# Mutating a nanobody against a Microviridae nonstructural protein

The target is a Microviridae nonstructural protein, or possibly one domain of it.

Target sequence: MNHVMITILDRAAGAYSRPSFYAATGQAIRQFQDEINRADKDNVLFAHPDDFDLYELGSFDDNTGAFKLLDKPRQIAIGKQLKTGAQQ

Starting nanobody, numbered sequentially along the chain: QVQLQESGGGSVQAGGSLKLSCAASGRTSGFVYMGWFRQAPGQDREFVADISWVGSTDYADSVKGRFTISRDNAKNTGYLQMNSLKPEDTAVYYCAAEPFDSITADIEDWYWGQGTQVTVSS

In silico complex, binder last:
């Protein structure tokens, strides 16, 4: 099974987070949207959603142990667009 | 279930242009990616281009600068503008799309169209 490698870009810090792995790209987007909207004083995604975007880096095949990286990170969600009340 | 239907294929002379469309029908929450693949006789299916729902694009090296992918999220429709066509672009072109509610990232589990023929003559 392929696992999607996902990271968060913090544009204010100019840095990507340590990658996380998901079974599907939509799962990562849903979790990112939930975190953007989770009110918590220590949650920087909630406090500054305009600074964070979600990127796909590639995949990992758990049958072969092989990584397959994209030529460059692919943007798959924009934190600003996922705030509660954003219209589709 | 969701069905993808390609249109806009046909025959054209080298140097010409075609615009492919991919329309989704059925109930869907939309697609994370929409993309195009192609297969010539006796060849493996190859990636052509894809676009994320936020507009991030990727292209195979063989088509960069000549093809432009786009999508209309409101219509669940994707497009491939193909310019400066070469005989080597002759293939069946397939639309494919990854739904938001997919449980795998495997491309075989995406939705796939039936394909549209593109023929480019010298």
């Amino acid at each position: 099974m392929n696992h999607v490698m996902i990271t968060i870009l913090d544009r204010a810090a100019g840095a990507y987070s340590r990658p996380s792995f998901y079974a599907a790209t939509g799962q990562a987007i849903r979790q990112f949207q939930d975190e953007i909207n989770r009110a918590d004083k220590d949650n920087v995604l909630f406090a500054h959603p305009d600074d964070f975007d979600l990127y796909e880096l590639g995949s990992f095949d758990d049958n072969t142990g092989a990584f397959k990286l994209l030529d460059k990170p692919r943007q798959i969600a924009i934190g600003k667009q996922l705030k509660t009340g954003a219209q589709q | 279930q969701v069905q993808l239907q390609e249109s806009g294929g046909g025959s054209v002379q080298a140097g010409g242009s075609l615009k492919l469309s991919c329309a989704a029908s059925g109930r869907t929450s939309g697609f994370v990616y929409m993309g195009w693949f192609r297969q010539a006789p006796g060849q493996d299916r190859e990636f052509v281009a894809d676009i994320s729902w936020v507009g991030s694009t990727d292209y195979a090296d063989s088509v960069k600068g000549r093809f432009t992918i786009s999508r209309d999220n409101a219509k669940n429709t994707g497009y491939l503008q193909m310019n400066s066509l070469k005989p080597e672009d002759t293939a069946v072109y397939y639309c494919a799309a990854e739904p938001f509610d997919s449980i795998t990232a495997d491309i075989e589990d995406w939705y796939w169209g039936q394909g549209t023929q593109v023929t480019v003559s010298s």

All structures and outcomes here are computed predictions, untested by experiment.

## CDR2, CDR3 and the target's Arg74–Ile78 strand

Applied to the starting binder, Ile51→Gln/Thr57→Trp/Ile103→Leu is predicted to benefit binding, and it becomes the running best. All three positions only graze the target, before and after: 51 and 57 near its Arg74, 103 near its Ala23, Ala24 and Gln27. Trp57 also brushes target Lys72. Nearby, binder Ser56 trades a hydrogen bond to target Arg74 for one to the Gln75 backbone, and binder Trp53 loses packing against target Ile76. None of this clearly explains the gain.

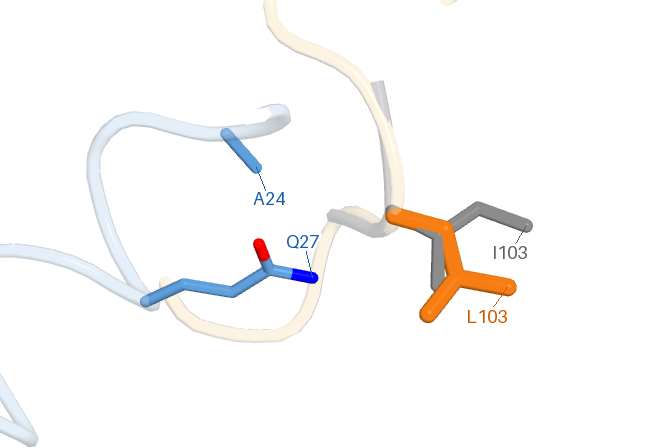
Ile103→Leu, with the old side chain gray, the new one orange, and target Ala24 and Gln27 blue. The close-ups each come from a single predicted structure, whose polar contacts are dashed; a bond that most other predictions lack is treated as absent in the text.

The thing to know about Val54→Phe/Ala105→Leu is that it greatly weakens the predicted interaction. Binder Val54 normally rests against target residues Gln75 to Ile78, while Ala105 shares a backbone hydrogen bond with target Ala23. Larger side chains may crowd either spot, but the variant cannot be placed reliably.

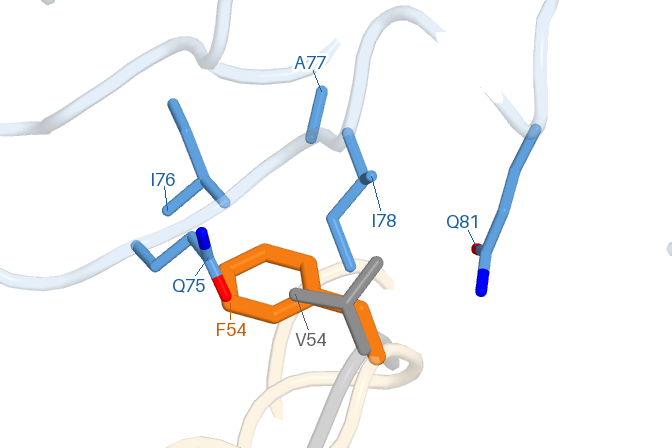
Val54→Phe overlaid on the earlier pose, beside target Gln75 to Ile78.

Swapped into the running best, Ser52→Phe/Glu98→Asp/Phe100→Trp severely impairs modelled binding. Originally, binder Ser52 hydrogen-bonds to the target's Gln75 backbone, Glu98 bonds to its Thr25, and Phe100 leans on its Ile29. Phenylalanine lacks serine's hydroxyl and aspartate has less reach than glutamate, so both bonds could suffer, though no dependable complex emerges to check.

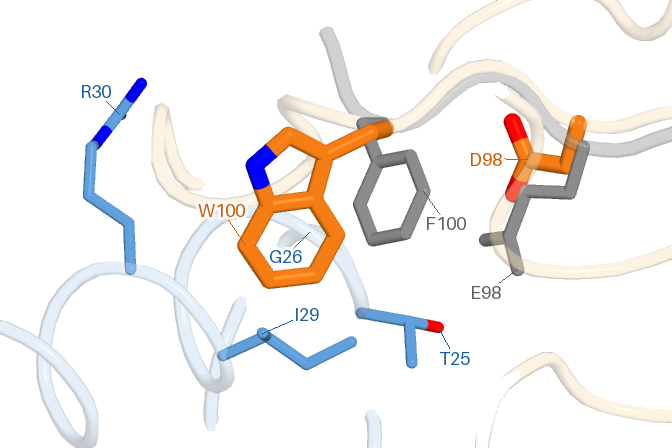
Phe100→Trp and Glu98→Asp overlaid on the earlier pose, near target Thr25 and Ile29.

When Asp50→Asn/Trp53→Gly is introduced into the running best, predicted binding is sharply weakened, with no clear docking. Neutral asparagine cannot keep Asp50's salt bridge to target Arg74, and glycine removes the ring that covers target Ile29 and Leu82. Either loss could be responsible.

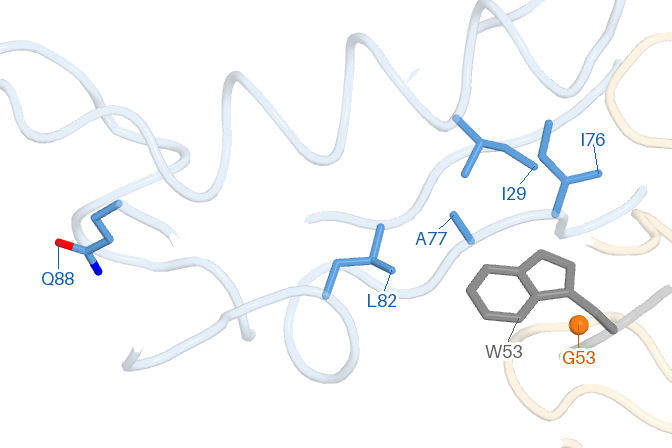
Trp53→Gly, with target Ile29, Ile76, Ala77 and Leu82.

The predicted consequence of Tyr33→Phe/Asp50→Thr/Val54→Ala is much weaker binding. The variant's position is uncertain, but the binder gives up three things: the hydroxyl that bonds to target Glu56, the charge paired with target Arg74, and some hydrophobic surface against the strand.

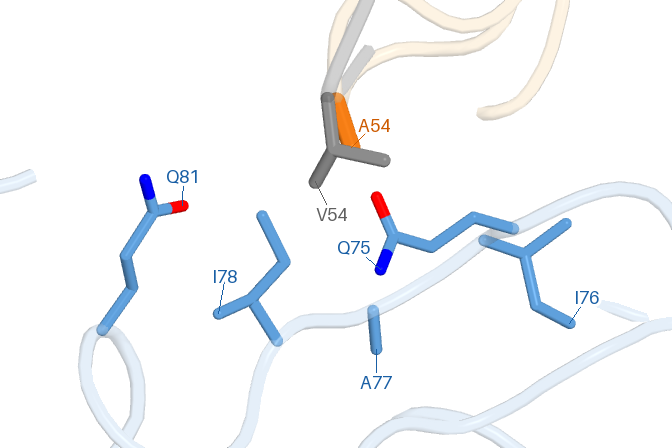
Val54→Ala overlaid on the earlier pose, beside target Gln75 to Ile78.

Applied to the running best, Ser52→Phe/Trp57→Gln/Ser102→Gln is predicted to be highly detrimental and yields no convincing complex. Binder Trp57 and Ser102 make only glancing contacts, so the likelier culprit is the bulky ring replacing Ser52 next to the target's Gln75 backbone.

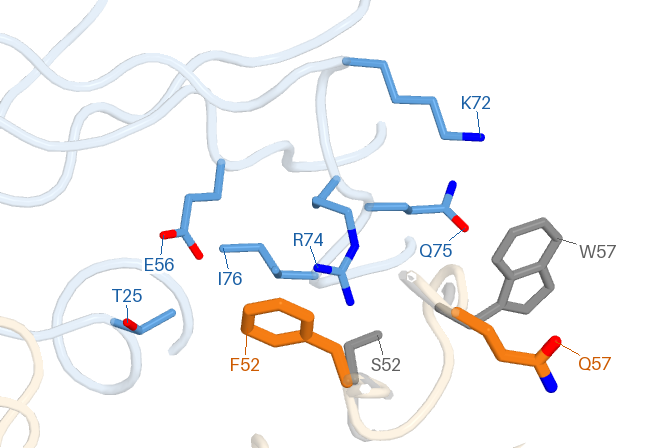
Ser52→Phe and Trp57→Gln overlaid on the earlier pose, near target Lys72, Arg74 and Gln75.

The thing to know about Val54→Tyr/Ser56→Asn/Asp58→Trp is that it weakens the modelled interaction drastically. Binder Val54 and Ser56 sit against the target strand, with Ser56 hydrogen-bonding to its Arg74 and Gln75, while Asp58 just skims its Arg74. Enlarging all three may keep CDR2 from seating, although no trustworthy geometry results.

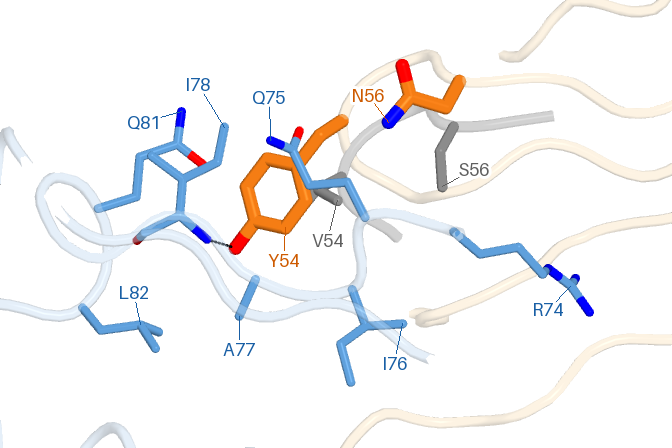
Val54→Tyr and Ser56→Asn along target Arg74 to Ile78.

Swapped into the running best, Val54→Leu/Asp58→Pro badly impairs predicted binding and leaves the docking unresolved. Leucine is still hydrophobic, but it may fit the target strand less well than compact valine. Alternatively, proline could distort the binder's backbone.

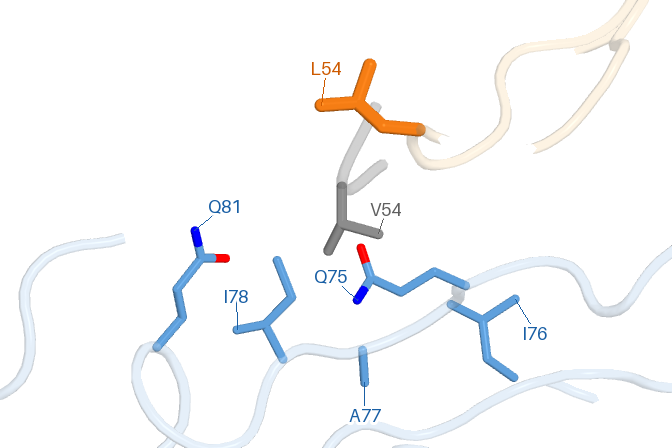
Val54→Leu overlaid on the earlier pose, beside target Gln75 to Ile78.

## The target's Thr25–Ile29 helix and the neighbouring strand

When Trp57→Glu/Phe100→Asn is introduced, computed binding is greatly weakened. Binder Asn100 merely brushes target Gly26, where Phe100 packed against Ile29. Glu57 only grazes target Arg74, forming no salt bridge despite the opposite charges. The lost hydrophobic contact is the likely cost, even though binder Trp53 regains packing with target Ile76.

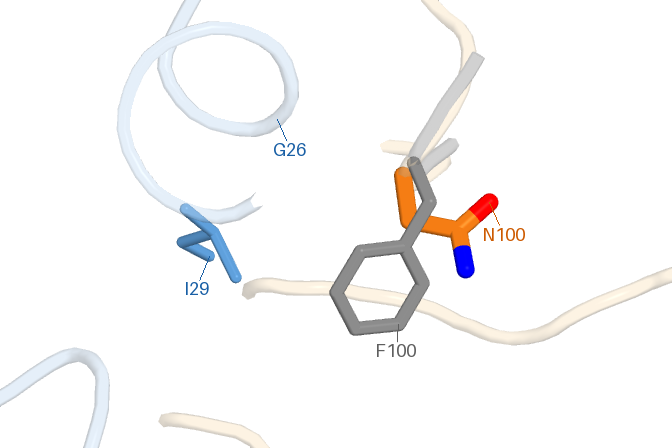
Phe100→Asn, with target Gly26 and Ile29.

The expected consequence of Ser52→Ala/Asp58→Ser is far weaker binding, without a settled pose. Alanine adds no bulk but cannot make the side-chain hydrogen bond to the target's Gln75 backbone. That suggests the hydroxyl matters, although removing Asp58's charge near target Arg74 may contribute.

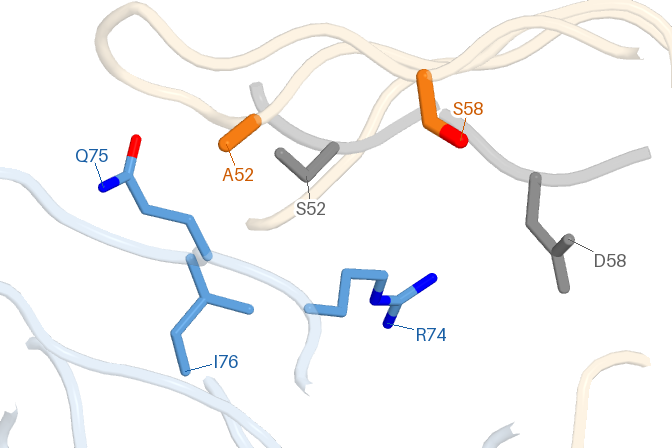
Ser52→Ala and Asp58→Ser, with target Arg74, Gln75 and Ile76.

Applied to this binder, Tyr33→Trp/Glu98→Thr is predicted to be very damaging. Tyr33 bonds to target Glu56 while lying against target Arg74 and Ile76, an arrangement tryptophan may not reproduce. Threonine is probably too short to reach target Thr25 as Glu98 does. The variant's placement is too uncertain to confirm either idea.

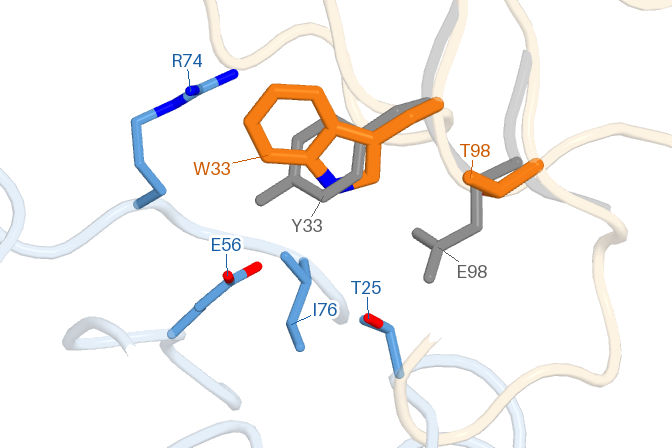
Tyr33→Trp and Glu98→Thr overlaid on the earlier pose, near target Thr25, Glu56 and Ile76.

## CDR2 along target Asp71–Ile76

The thing to know about Gln51→Ile/Ser52→Thr is that it strengthens the predicted interaction, making this the running best. The restored Ile51 still hardly meets target Arg74, and Thr52 keeps the bond to the target's Gln75 backbone while adding a methyl group.

Other contacts shift too. Binder Trp57 gains a backbone hydrogen bond to target Lys72, and binder Asp58 settles against that lysine, though close to the like-charged target Asp71. Binder Val32 and Trp53 lose packing with target Thr25 and Ile29 respectively, and Ser56 loses its bond to the target's Gln75 backbone. The two β-branched residues may favor an extended CDR2 conformation, but neither can be credited alone.

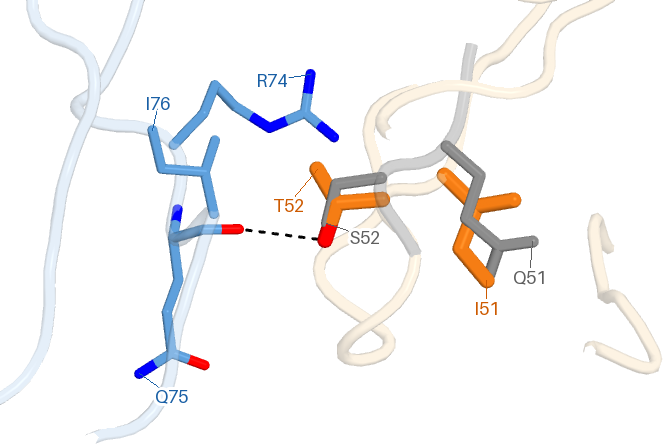
Ser52→Thr and Gln51→Ile, with target Arg74, Gln75 and Ile76.

Swapped into this new running best, Trp53→Ile/Ser56→Gln strongly impairs modelled binding. Binder Trp53 bonded to the target's Ile76 backbone and packed against its Ala77 and Leu82, whereas Ile53 scarcely reaches Ile76. Gln56 stays well engaged with target Arg74 and Gln75, but the new contacts with target Lys72 disappear. Losing the large indole ring seems the likelier cause.

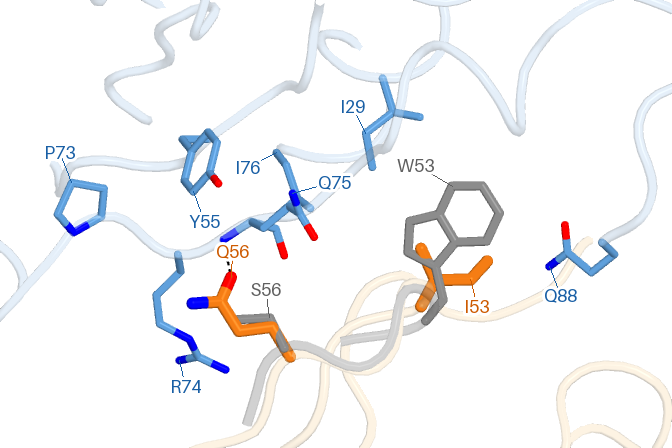
Ser56→Gln and Trp53→Ile, with target Ile29 and Arg74 to Ile76.

## CDR3 near target Asn2 and Ala23, with the other loops

When Asp58→Glu/Phe100→Trp/Ala105→Pro is introduced, predicted binding is much weakened. Binder Pro105 touches target Asn2 and Ala23 but loses the backbone hydrogen bond to Ala23, plausibly because proline has no amide hydrogen. Glu58 moves from target Lys72 to Arg74, and binder Trp57 loses its bond to that lysine. Trp100 still meets target Ile29, so the lost bonds are the stronger suspects.

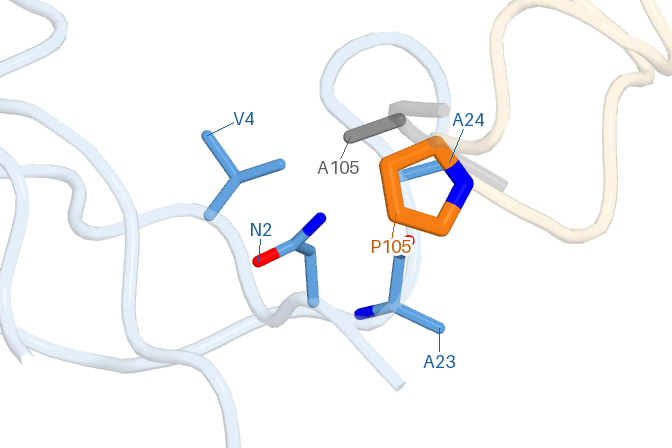
Ala105→Pro, with target Asn2, Val4, Ala23 and Ala24.

The computed consequence of Tyr33→Glu/Asp50→Glu/Leu103→Phe is a steep loss of binding, with no reliable complex. Binder Glu33 would put a negative charge near target Glu56, and the longer Glu50 might misalign the salt bridge to target Arg74. Leu103's faint contacts explain little.

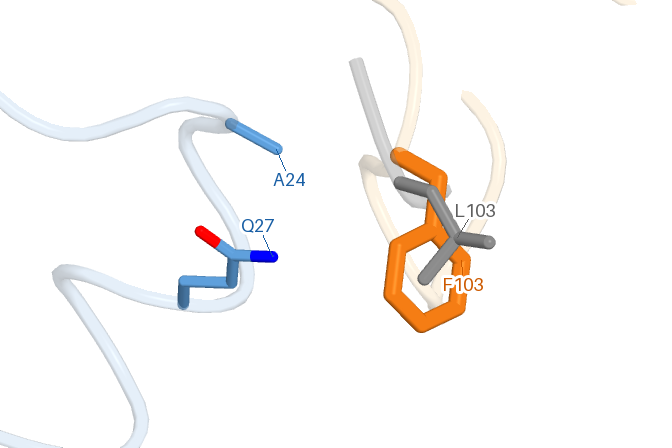
Leu103→Phe overlaid on the earlier pose, near target Ala24 and Gln27.

Applied to the running best, Val32→Leu/Leu103→Pro/Asp106→Ser is predicted to be severely detrimental. Binder Val32 normally contacts target Ile29, and Asp106 hydrogen-bonds to target Asn2. Leucine may crowd the first, serine may fall short of the second, and proline may bend CDR3. Without a credible pose, these remain guesses.

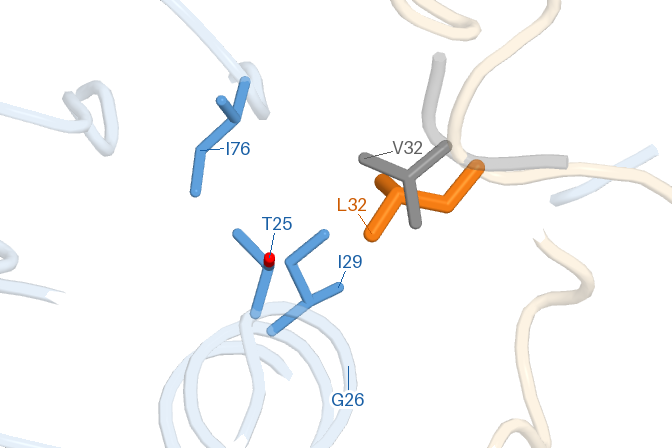
Val32→Leu, with target Thr25, Gly26, Ile29 and Ile76.

## The whole interface

The best design overall carries Ser52→Thr/Thr57→Trp/Ile103→Leu, with position 51 back to isoleucine. It is predicted to bind far better than the start, and its interface is modelled with moderate confidence.

Final sequence: QVQLQESGGGSVQAGGSLKLSCAASGRTSGFVYMGWFRQAPGQDREFVADITWVGSWDYADSVKGRFTISRDNAKNTGYLQMNSLKPEDTAVYYCAAEPFDSLTADIEDWYWGQGTQVTVSS

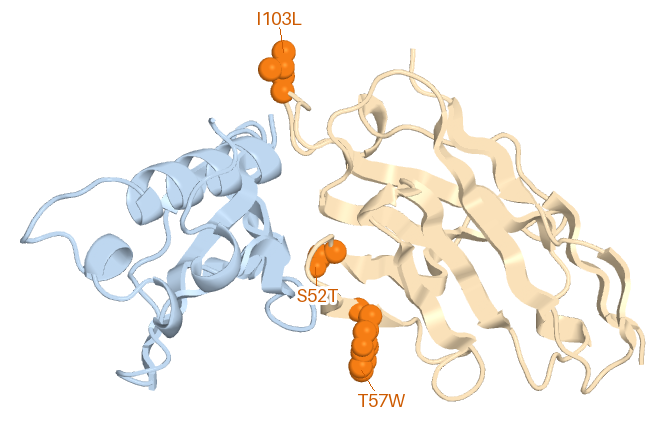
The final complex, with the target pale blue, the binder pale orange, and side chains that differ from the start as orange spheres.

The predictions favor a binder whose CDR2 lies closely along the target's Arg74–Ile78 strand. That means Asp50 for the salt bridge, a small hydroxyl-bearing residue at 52 (threonine in the best design), the large ring of Trp53, and compact Val54 and Ser56. Outside CDR2, they favor binder Tyr33 bonding to target Glu56, hydrophobic Val32 and Phe100 against target Ile29, and hydrogen bonds from Glu98, Asp106 and the Ala105 backbone to target Thr25, Asn2 and Ala23 respectively.

They argue against resizing binder Val54, dropping the hydroxyl at 33 or 52, replacing Asp50, shortening Glu98, removing the rings at 53 or 100, and putting proline at 58, 103 or 105. Because every trial combines mutations, each of these single-position preferences is an inference.